# Substitutions in a minibinder against a DUF4189 domain-containing protein

The target is a DUF4189 domain-containing protein.

Target sequence: MKCPIVTHDIKLNLKNRDWAFKNVGYGPANPEVEDTEFWNKRAEEWATSVDNAKTMRCGNCSAFIQTPEMMDCIVSGIQGEESNDETYANEVVDSAELGYCELFEFKCAADRTCSAWLVGGPITKPLTTAQKQMLIMAKFENGNKESEDYEED

Starting minibinder: QNEEEFLRLRELRKHGIDFEEFRKIIRKIFKNPEKRKKFFKANKEFLKKESFSGFISELMKLQ

Predicted starting complex, target first:
């Protein structure tokens, strides 16, 4: 798998992250510090309790990718920036528990959340060959005319 | 766990979209304040009933 561009382009990653802060409520800014206003707003948006809202984080979102190949992409991108070494890159990844957000295309901290949270994550294993085959068959059957995006002439 | 990811991707395919299209739909919804409110209502029902197919159907009406 080719790495997402944002794993090796810090300016694009920060642009996408800023967009997420502004537009989908990515946050809180420091998950280790109580941010009562942030969580009250999130609980209101989701019409649920603050305690329940706090259980919904990037780290368990189904758009949050932490497969081995994706983590290699993230680590290698950090290593390539300004002569950072692998030890530093791994410390950054581990401290924030980074993963790739497929919805908004940036490197996310697992303890943050956003308004578009999706149940069923994180994604830590690649799909099996059988699962990939079943998805191809479903796309072919239901969206034959719309499935041409993959093989554009 | 990849089983839940698989089931969601399969439901997207049944609605004729892939994840890239789903991402674009979500981004467009969040640029519009009225659509944001409807997204939160649909998401609440999705979480309560865990009906991803119904969730996708509601989101596609917001386009």
């Amino acid at each position: 798998m080719k790495c997402p561009i944002v794993t090796h382009d810090i300016k694009l990653n920060l642009k996408n992250r800023d967009w997420a802060f502004k537009n989908v409520g990515y946050g809180p800014a420091n998950p280790e510090v109580e941010d009562t206003e942030f969580w009250n707003k999130r609980a209101e948006e989701w019409a649920t309790s603050v305690d329940n809202a706090k259980t919904m984080r990037c780290g368990n979102c189904s758009a949050f990718i932490q497969t081995p190949e994706m983590m290699d992409c993230i680590v290698s991108g950090i290593q390539g920036e300004e002569s950072n070494d692998e030890t530093y890159a791994n410390e950054v990844v581990d401290s924030a528990e980074l993963g790739y957000c497929e919805l908004f295309e940036f490197k996310c901290a697992a303890d943050r959340t956003c308004s578009a949270w999706l149940v069923g994550g994180p994604i830590t294993k690649p799909l099996t060959t059988a699962q990939k085959q079943m998805l191809i068959m479903a796309k072919f059957e239901n969206g034959n005319k719309e499935s041409e995006d993959y093989e554009e002439d | 766990q990849n089983e839940e990811e698989f089931l969601r991707l399969r439901e997207l395919r049944k609605h004729g979209i892939d994840f890239e299209e789903f991402r674009k739909i979500i981004r467009k919804i969040f640029k519009n304040p009225e659509k944001r409110k409807k997204f939160f209502k649909a998401n609440k029902e999705f979480l309560k009933k865990e009906s991803f197919s119904g969730f996708i159907s509601e989101l596609m009406k917001l386009q």

All structures here are predictions, and every verdict on binding comes from scoring those computed interfaces, not from measurement.

## N43->F

The substitution N43->F, in helix 3 of the binder, ranks far worse than the starting design. The original asparagine only grazes target W46 and W117. Those aromatic neighbours might seem to suit phenylalanine, yet the mutant cannot be placed on the target with confidence. A rigid ring may not fit here, or the polar side chain may be missed.

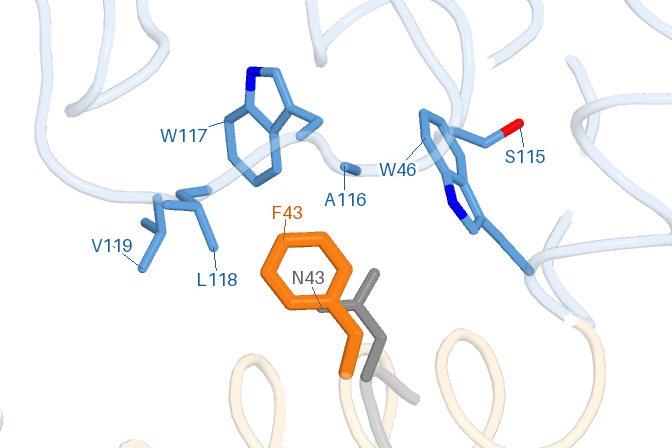
N43->F is overlaid on the earlier pose near target W46, W117 and L118, with the old side chain gray, the new one orange and target residues blue. In every panel, a dashed line is a polar contact in that particular model; only those that persist from model to model count as bonds in the text.

## F6->K

Predicted affinity decreases with F6->K in helix 1. Binder F6 rests against target Q131, M134 and L135, whereas the lysine mutant has no reliable pose. This largely nonpolar patch probably offers a charged amine little compensation for leaving water.

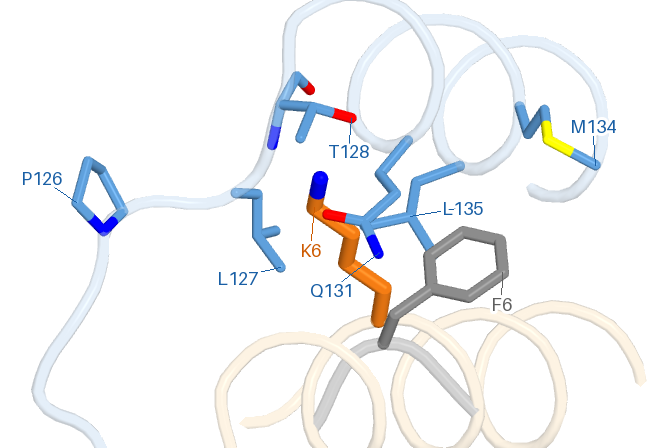
F6->K is overlaid on the earlier pose beside target Q131, M134 and L135.

## E3->D

E3->D, also in helix 1, leaves the ranking essentially unchanged. Aspartate is one carbon shorter than glutamate but makes the same hydrogen bond to target Q131. The starting design remains the current lead.

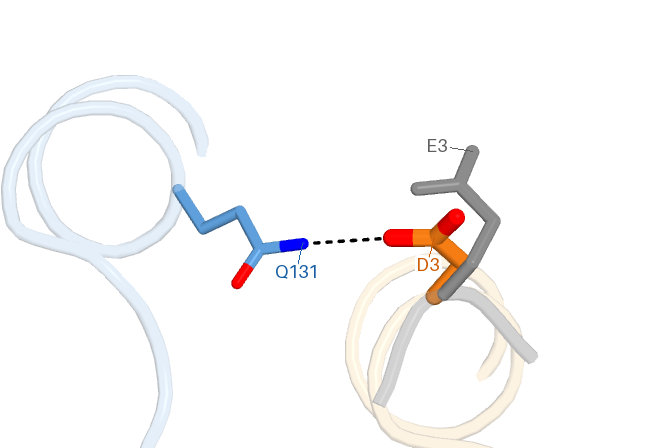
E3->D is shown with target Q131.

## F52->W

The helix 4 mutant F52->W is a far better predicted binder and becomes the current lead. Phenylalanine has no persistent contact with the target, while the larger tryptophan just reaches target S62, L118 and V119.

Such light contact hardly explains so large a gain, but other residues also respond. Binder R8 leaves target V119 to form a hydrogen bond with the backbone of S62 and a salt bridge with E102, and binder R10 takes over from R13 against target A138. The indole may therefore act indirectly, by steering R8 toward better polar partners.

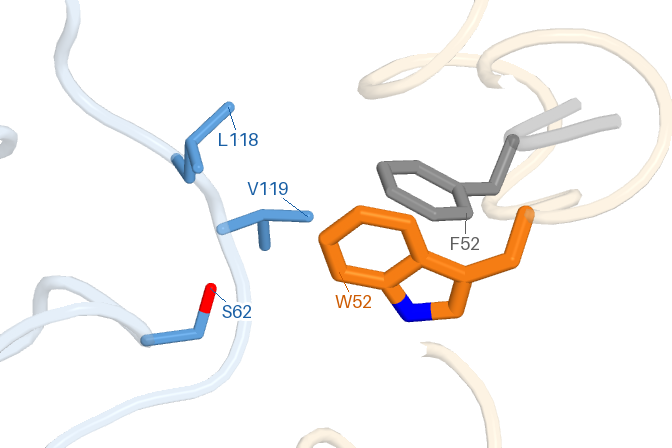
F52->W is shown with target S62, L118 and V119.

## F6->L

F6->L is far inferior to the current lead by the score. Of the target residues that phenylalanine covers, leucine keeps L135 but loses Q131 and M134. The binder shifts on the target, and its R13 comes to lie against target K139. Since both lysine and leucine fare poorly here, the patch seems to need the breadth of a ring as well as its hydrophobicity.

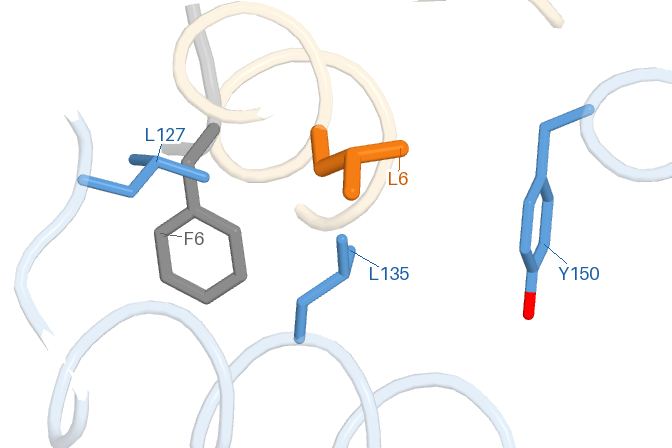
L6 and the superposed original F6 illustrate F6->L near target L127 and L135.

## L9->F

L9->F, further along helix 1, is predicted to destabilize the complex. Phenylalanine retains leucine's contact with target L135 and adds L127. However, binder R8 loses a hydrogen bond to target S62, and binder R10 and L47 come away from target A138 and M56, respectively. The ring may gain its local contact by disturbing the fit elsewhere.

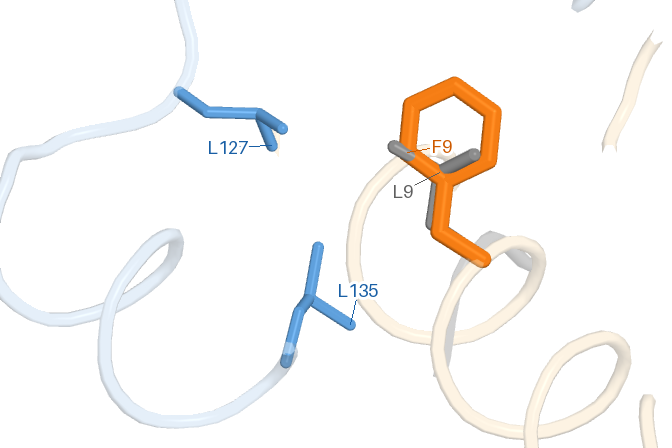
L9->F is shown with target L127 and L135.

## R8->L

The mutant R8->L ranks worse than the current lead. From helix 1, arginine hydrogen-bonds to the backbone and side chain of target S62 and pairs with the acidic E102. Leucine can do neither and finds no lasting contact, while binder R27 also loses its hydrogen bond to the backbone of target L103. The site appears to favor a long, positively charged donor.

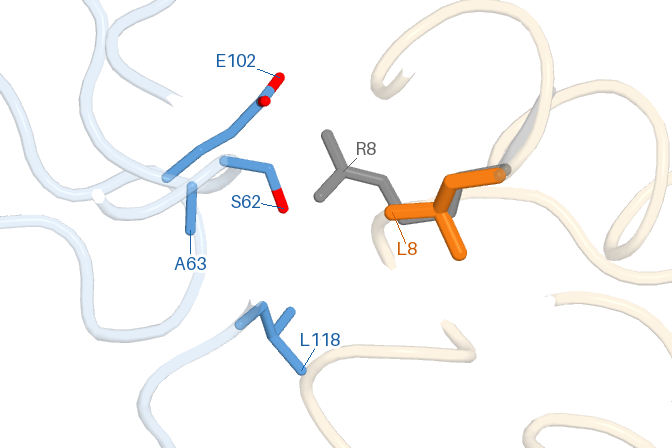
R8->L is shown with target S62, A63, E102 and L118.

## Q1->L, L9->S, R36->L and K44->W

Together, Q1->L, L9->S, R36->L and K44->W lower predicted affinity sharply, leaving no dependable pose. In the current lead, Q1 at the binder's N-terminus hydrogen-bonds to target G120 and T124, and L9 lies on target L135. In helix 3, R36 brushes target N23 and K44 donates a hydrogen bond to the backbone of target A47.

The mutant thus makes polar positions greasy and a greasy position polar. Any of these changes could be costly, and their effects cannot be separated.

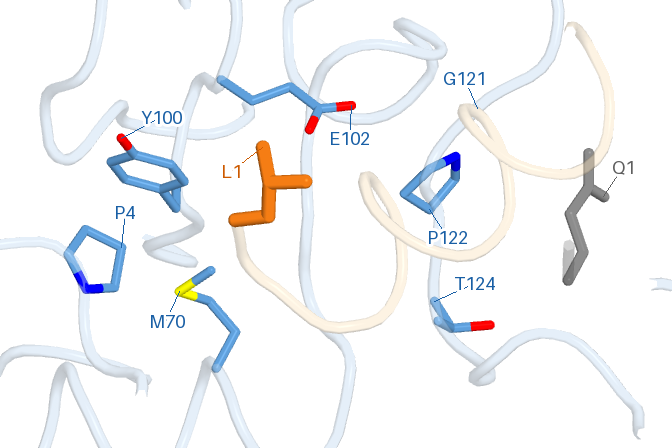
Q1->L is overlaid on the earlier pose near target G121, P122 and T124.

## E5->H, R13->E, F22->I and F46->L

The combination of E5->H, R13->E, F22->I and F46->L yields a much poorer predicted binder. In helix 1, H5 keeps the contacts with target I123 and L127 while removing a negative charge near target E102. E13 leaves target L135 for A138 and the oppositely charged K139. In helix 3, L46 still meets target V119.

Those changes look tolerable, but in helix 2, I22 scarcely reaches target L103, on which phenylalanine rests. Binder R27 loses its hydrogen bond to that residue, and the contacts with target A138 and M56 made by binder R10 and L47 disappear. Weaker packing around L103 is a plausible cause, though this mutant does not isolate it.

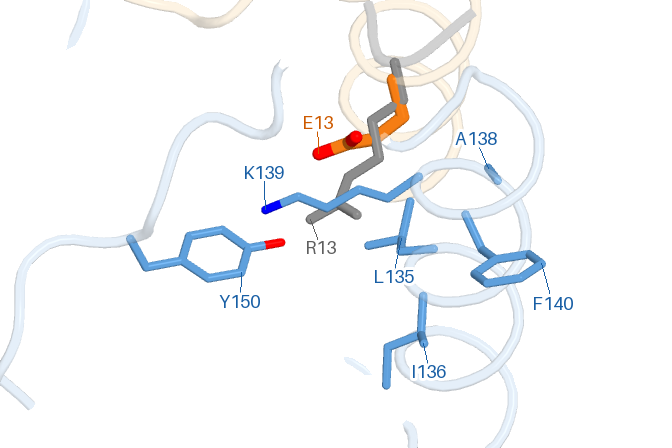
R13->E is shown with target L135, A138 and K139.

## L9->V

By the score, L9->V is inferior to the current lead. Valine still touches target L135, and binder R13 gains a hydrogen bond to that residue's backbone, but binder R8 loses one to target S62. Phenylalanine at position 9 disrupts the same bond, suggesting that size and shape here influence how helix 1 sits. Valine's low helix propensity may add to the cost.

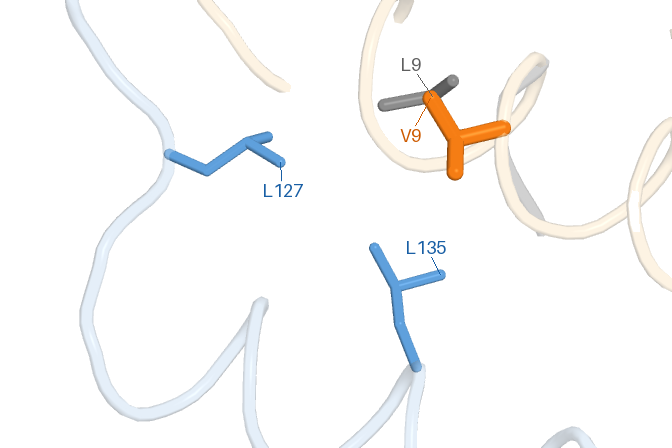
L9->V is shown with target L127 and L135.

## E3->Q

Predicted affinity holds steady with E3->Q. In the current lead, binder E3 only skims target Q131, and the neutral amide does likewise. Binder R10 loses contact with target A138 at no evident cost, so neither that contact nor the charge at position 3 seems important.

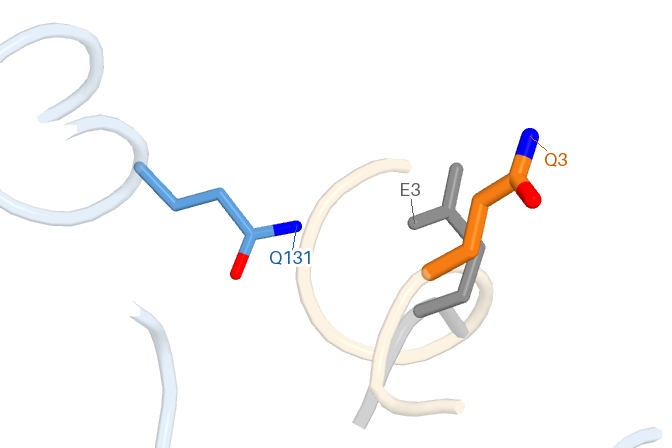
E3->Q is shown with target Q131.

## F22->L

F22->L is predicted to destabilize the complex greatly. Leucine barely reaches target L103, and the losses spread: binder R27 gives up its hydrogen bond to the L103 backbone, R8 loses one to target S62, and R10 leaves target A138.

This single substitution shows that shrinking position 22 can be very damaging by itself, which supports the suspicion about isoleucine there. The ring probably helps brace helix 2 against the target.

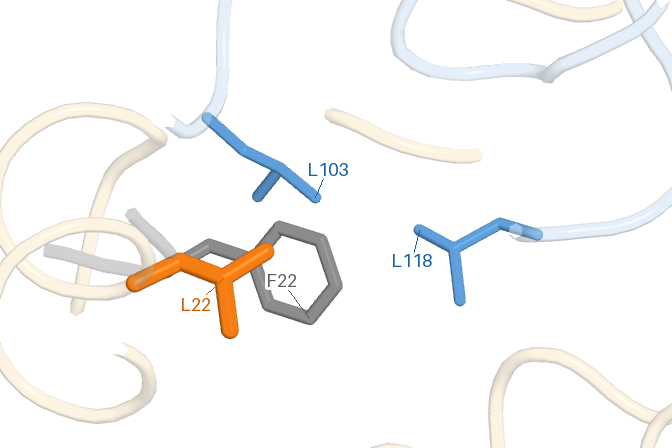
F22->L is shown with target L103 and L118.

## N43->R

With N43->R, predicted affinity increases, and this mutant becomes the current lead. In the W52 background, asparagine hydrogen-bonds to the backbone of target W117. Arginine keeps that interaction, extends to the backbone of target S115 and lies against W117, although binder L47 loses contact with target M56.

Arginine's flexible chain and guanidinium tip seem well matched to a site that offers backbone carbonyls beside an aromatic surface. Phenylalanine could serve only the latter.

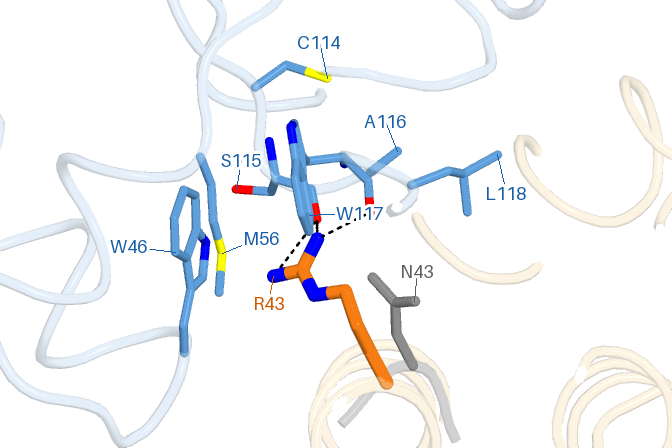
N43->R is shown with target W46, S115, A116 and W117.

## R43->M

R43->M makes the design a poorer predicted binder. Methionine is also long and flexible, but it settles against target L118 and forfeits the hydrogen bonds to S115 and W117. Length alone therefore seems insufficient, and the polar tip probably accounts for much of arginine's advantage.

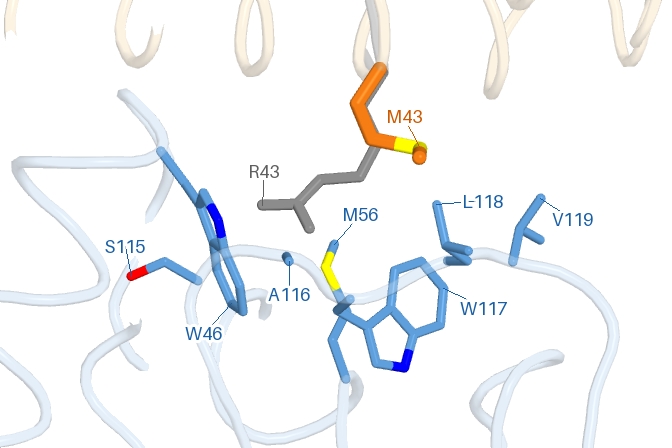
R43->M is shown with target S115, W117 and L118.

## L47->D

The helix 3 mutant L47->D ranks about level with the current lead and is not carried forward. Leucine packs against target V119, whereas aspartate makes only glancing contact with M56, W117 and V119. Binder R43 gains contact with target W46, which may compensate. Alternatively, position 47 may be exposed enough for a charge to remain solvated.

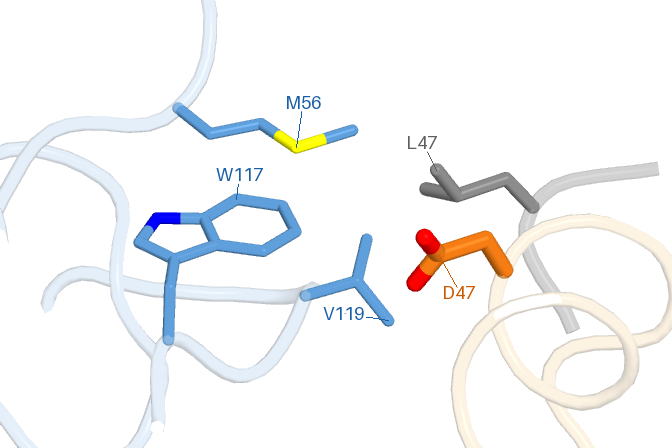
L47->D is shown with target M56, W117 and V119.

## E3->L

E3->L makes no appreciable difference to the score. The faint contact with target Q131 disappears, and leucine finds no substitute. Acidic, neutral polar and hydrophobic residues all perform alike at binder position 3, which marks it as peripheral.

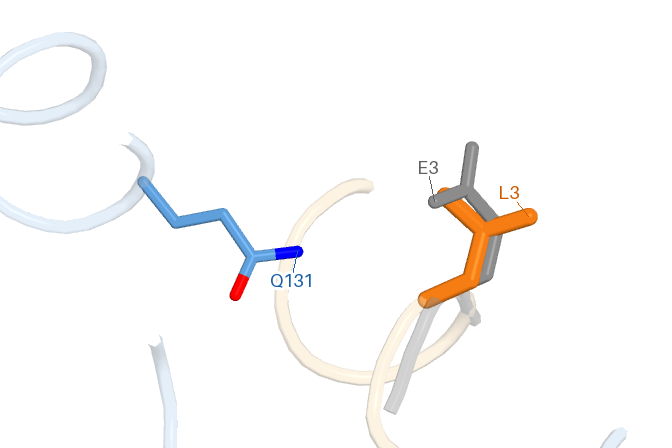
E3->L is shown with target Q131.

## R8->N, L9->H, D18->S and F39->V

A mutant carrying R8->N, L9->H, D18->S and F39->V is far inferior by the score. Binder N8 hydrogen-bonds to the target's S62 backbone and E102 but cannot form a salt bridge. H9 turns from target L135 to E102, and V39 in helix 3 loses phenylalanine's contact with target A116. Loop position 18 has no stable target contact in either form.

The whole pose moves. Binder E4 meets target P126 and F6 meets I65 and T67, while Q1 and N2 release target T124 and K125. These new contacts evidently do not make up for the old, but no single substitution can be blamed.

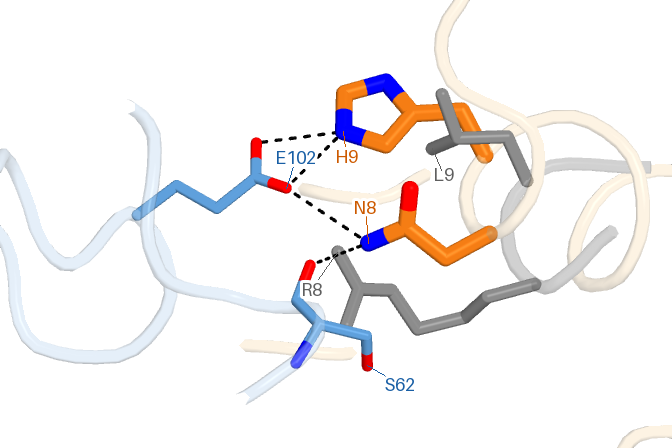
R8->N and L9->H are shown near target S62 and E102, with the old binder superposed on the new pose.

## E3->L, E5->V, R23->Y and F30->D

Combining E3->L, E5->V, R23->Y and F30->D produces a far worse ranking and no trustworthy model of the complex. E3->L is neutral alone, so suspicion falls on the others.

In the current lead, binder E5 touches target I123. In helix 2, R23 hydrogen-bonds to the target's E102 backbone, lies along L103 and forms a salt bridge with E105, while F30 covers target V24, S115 and A116. Tyrosine cannot preserve the salt bridge, and aspartate would bring charge to a mostly nonpolar spot. Either could contribute, as could valine in helix 1.

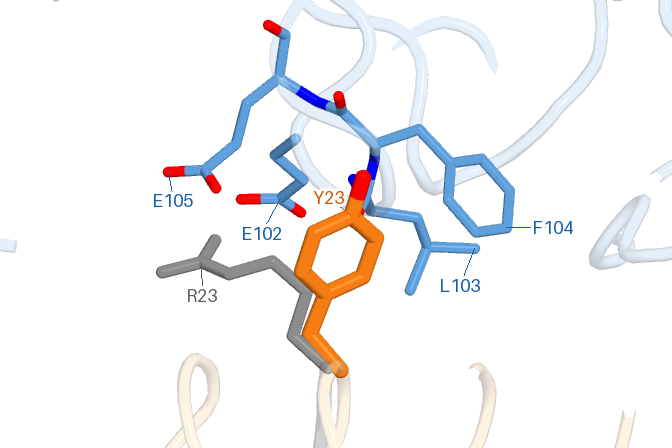
R23->Y is overlaid on the earlier pose near target E102, L103, F104 and E105.

## E4->G, L9->M, E20->K and I26->V

The set E4->G, L9->M, E20->K and I26->V is superior by the score and becomes the current lead. Where binder E4 leans on target G120, glycine makes a backbone-to-backbone hydrogen bond, perhaps because it allows a closer approach. M9 keeps the contact with target L135, and its unbranched chain may adapt more readily than phenylalanine or valine.

In helix 2, V26 preserves the contact with target L103, and position 20 has no sustained target contact before or after. Binder E5 gains target L127, while F22 leaves target L103 and lies on L118, so its ring need not touch L103 specifically. The credit belongs to the set as a whole.

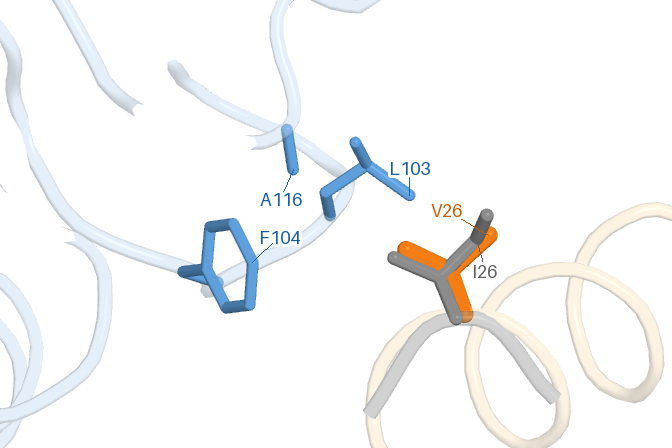
I26->V is shown with target L103, F104 and A116.

## The resulting design

The best design carries E4->G, L9->M, E20->K, I26->V, N43->R and F52->W. It ranks far better than the start and has a confidently predicted interface.

Final minibinder: QNEGEFLRMRELRKHGIDFKEFRKIVRKIFKNPEKRKKFFKARKEFLKKESWSGFISELMKLQ

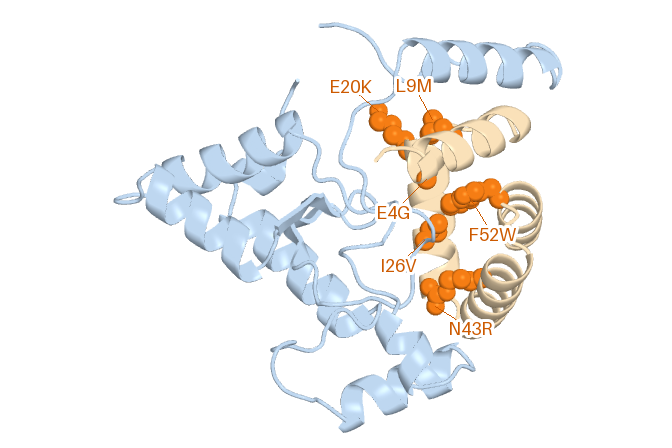
The final complex shows the target in pale blue, the binder in pale orange and the side chains that differ from the start as orange spheres.

## What the predictions favor against this target

The predictions favor aromatic residues at binder position 6, over target Q131, M134 and L135, and at position 22, near target L103 and L118. Tryptophan is strongly preferred to phenylalanine at position 52, apparently for indirect reasons. Position 9, against target L135, suits leucine or, within a combination, methionine.

Arginine is favored at binder position 8, for target S62 and E102, and at position 43, for the backbone of target S115 and W117. Binder R23 and R27 pair with target E105, F30 and F39 cover the area around target A116, and the N-terminus follows the target loop from G120 to P126. These contacts are worth keeping, although none is tested alone. Position 3 is permissive, and position 47 tolerates aspartate.

The predictions argue against shrinking the rings at positions 6 and 22, placing a charge at 6, using phenylalanine or valine at 9, and putting nonpolar side chains at 8 or 43.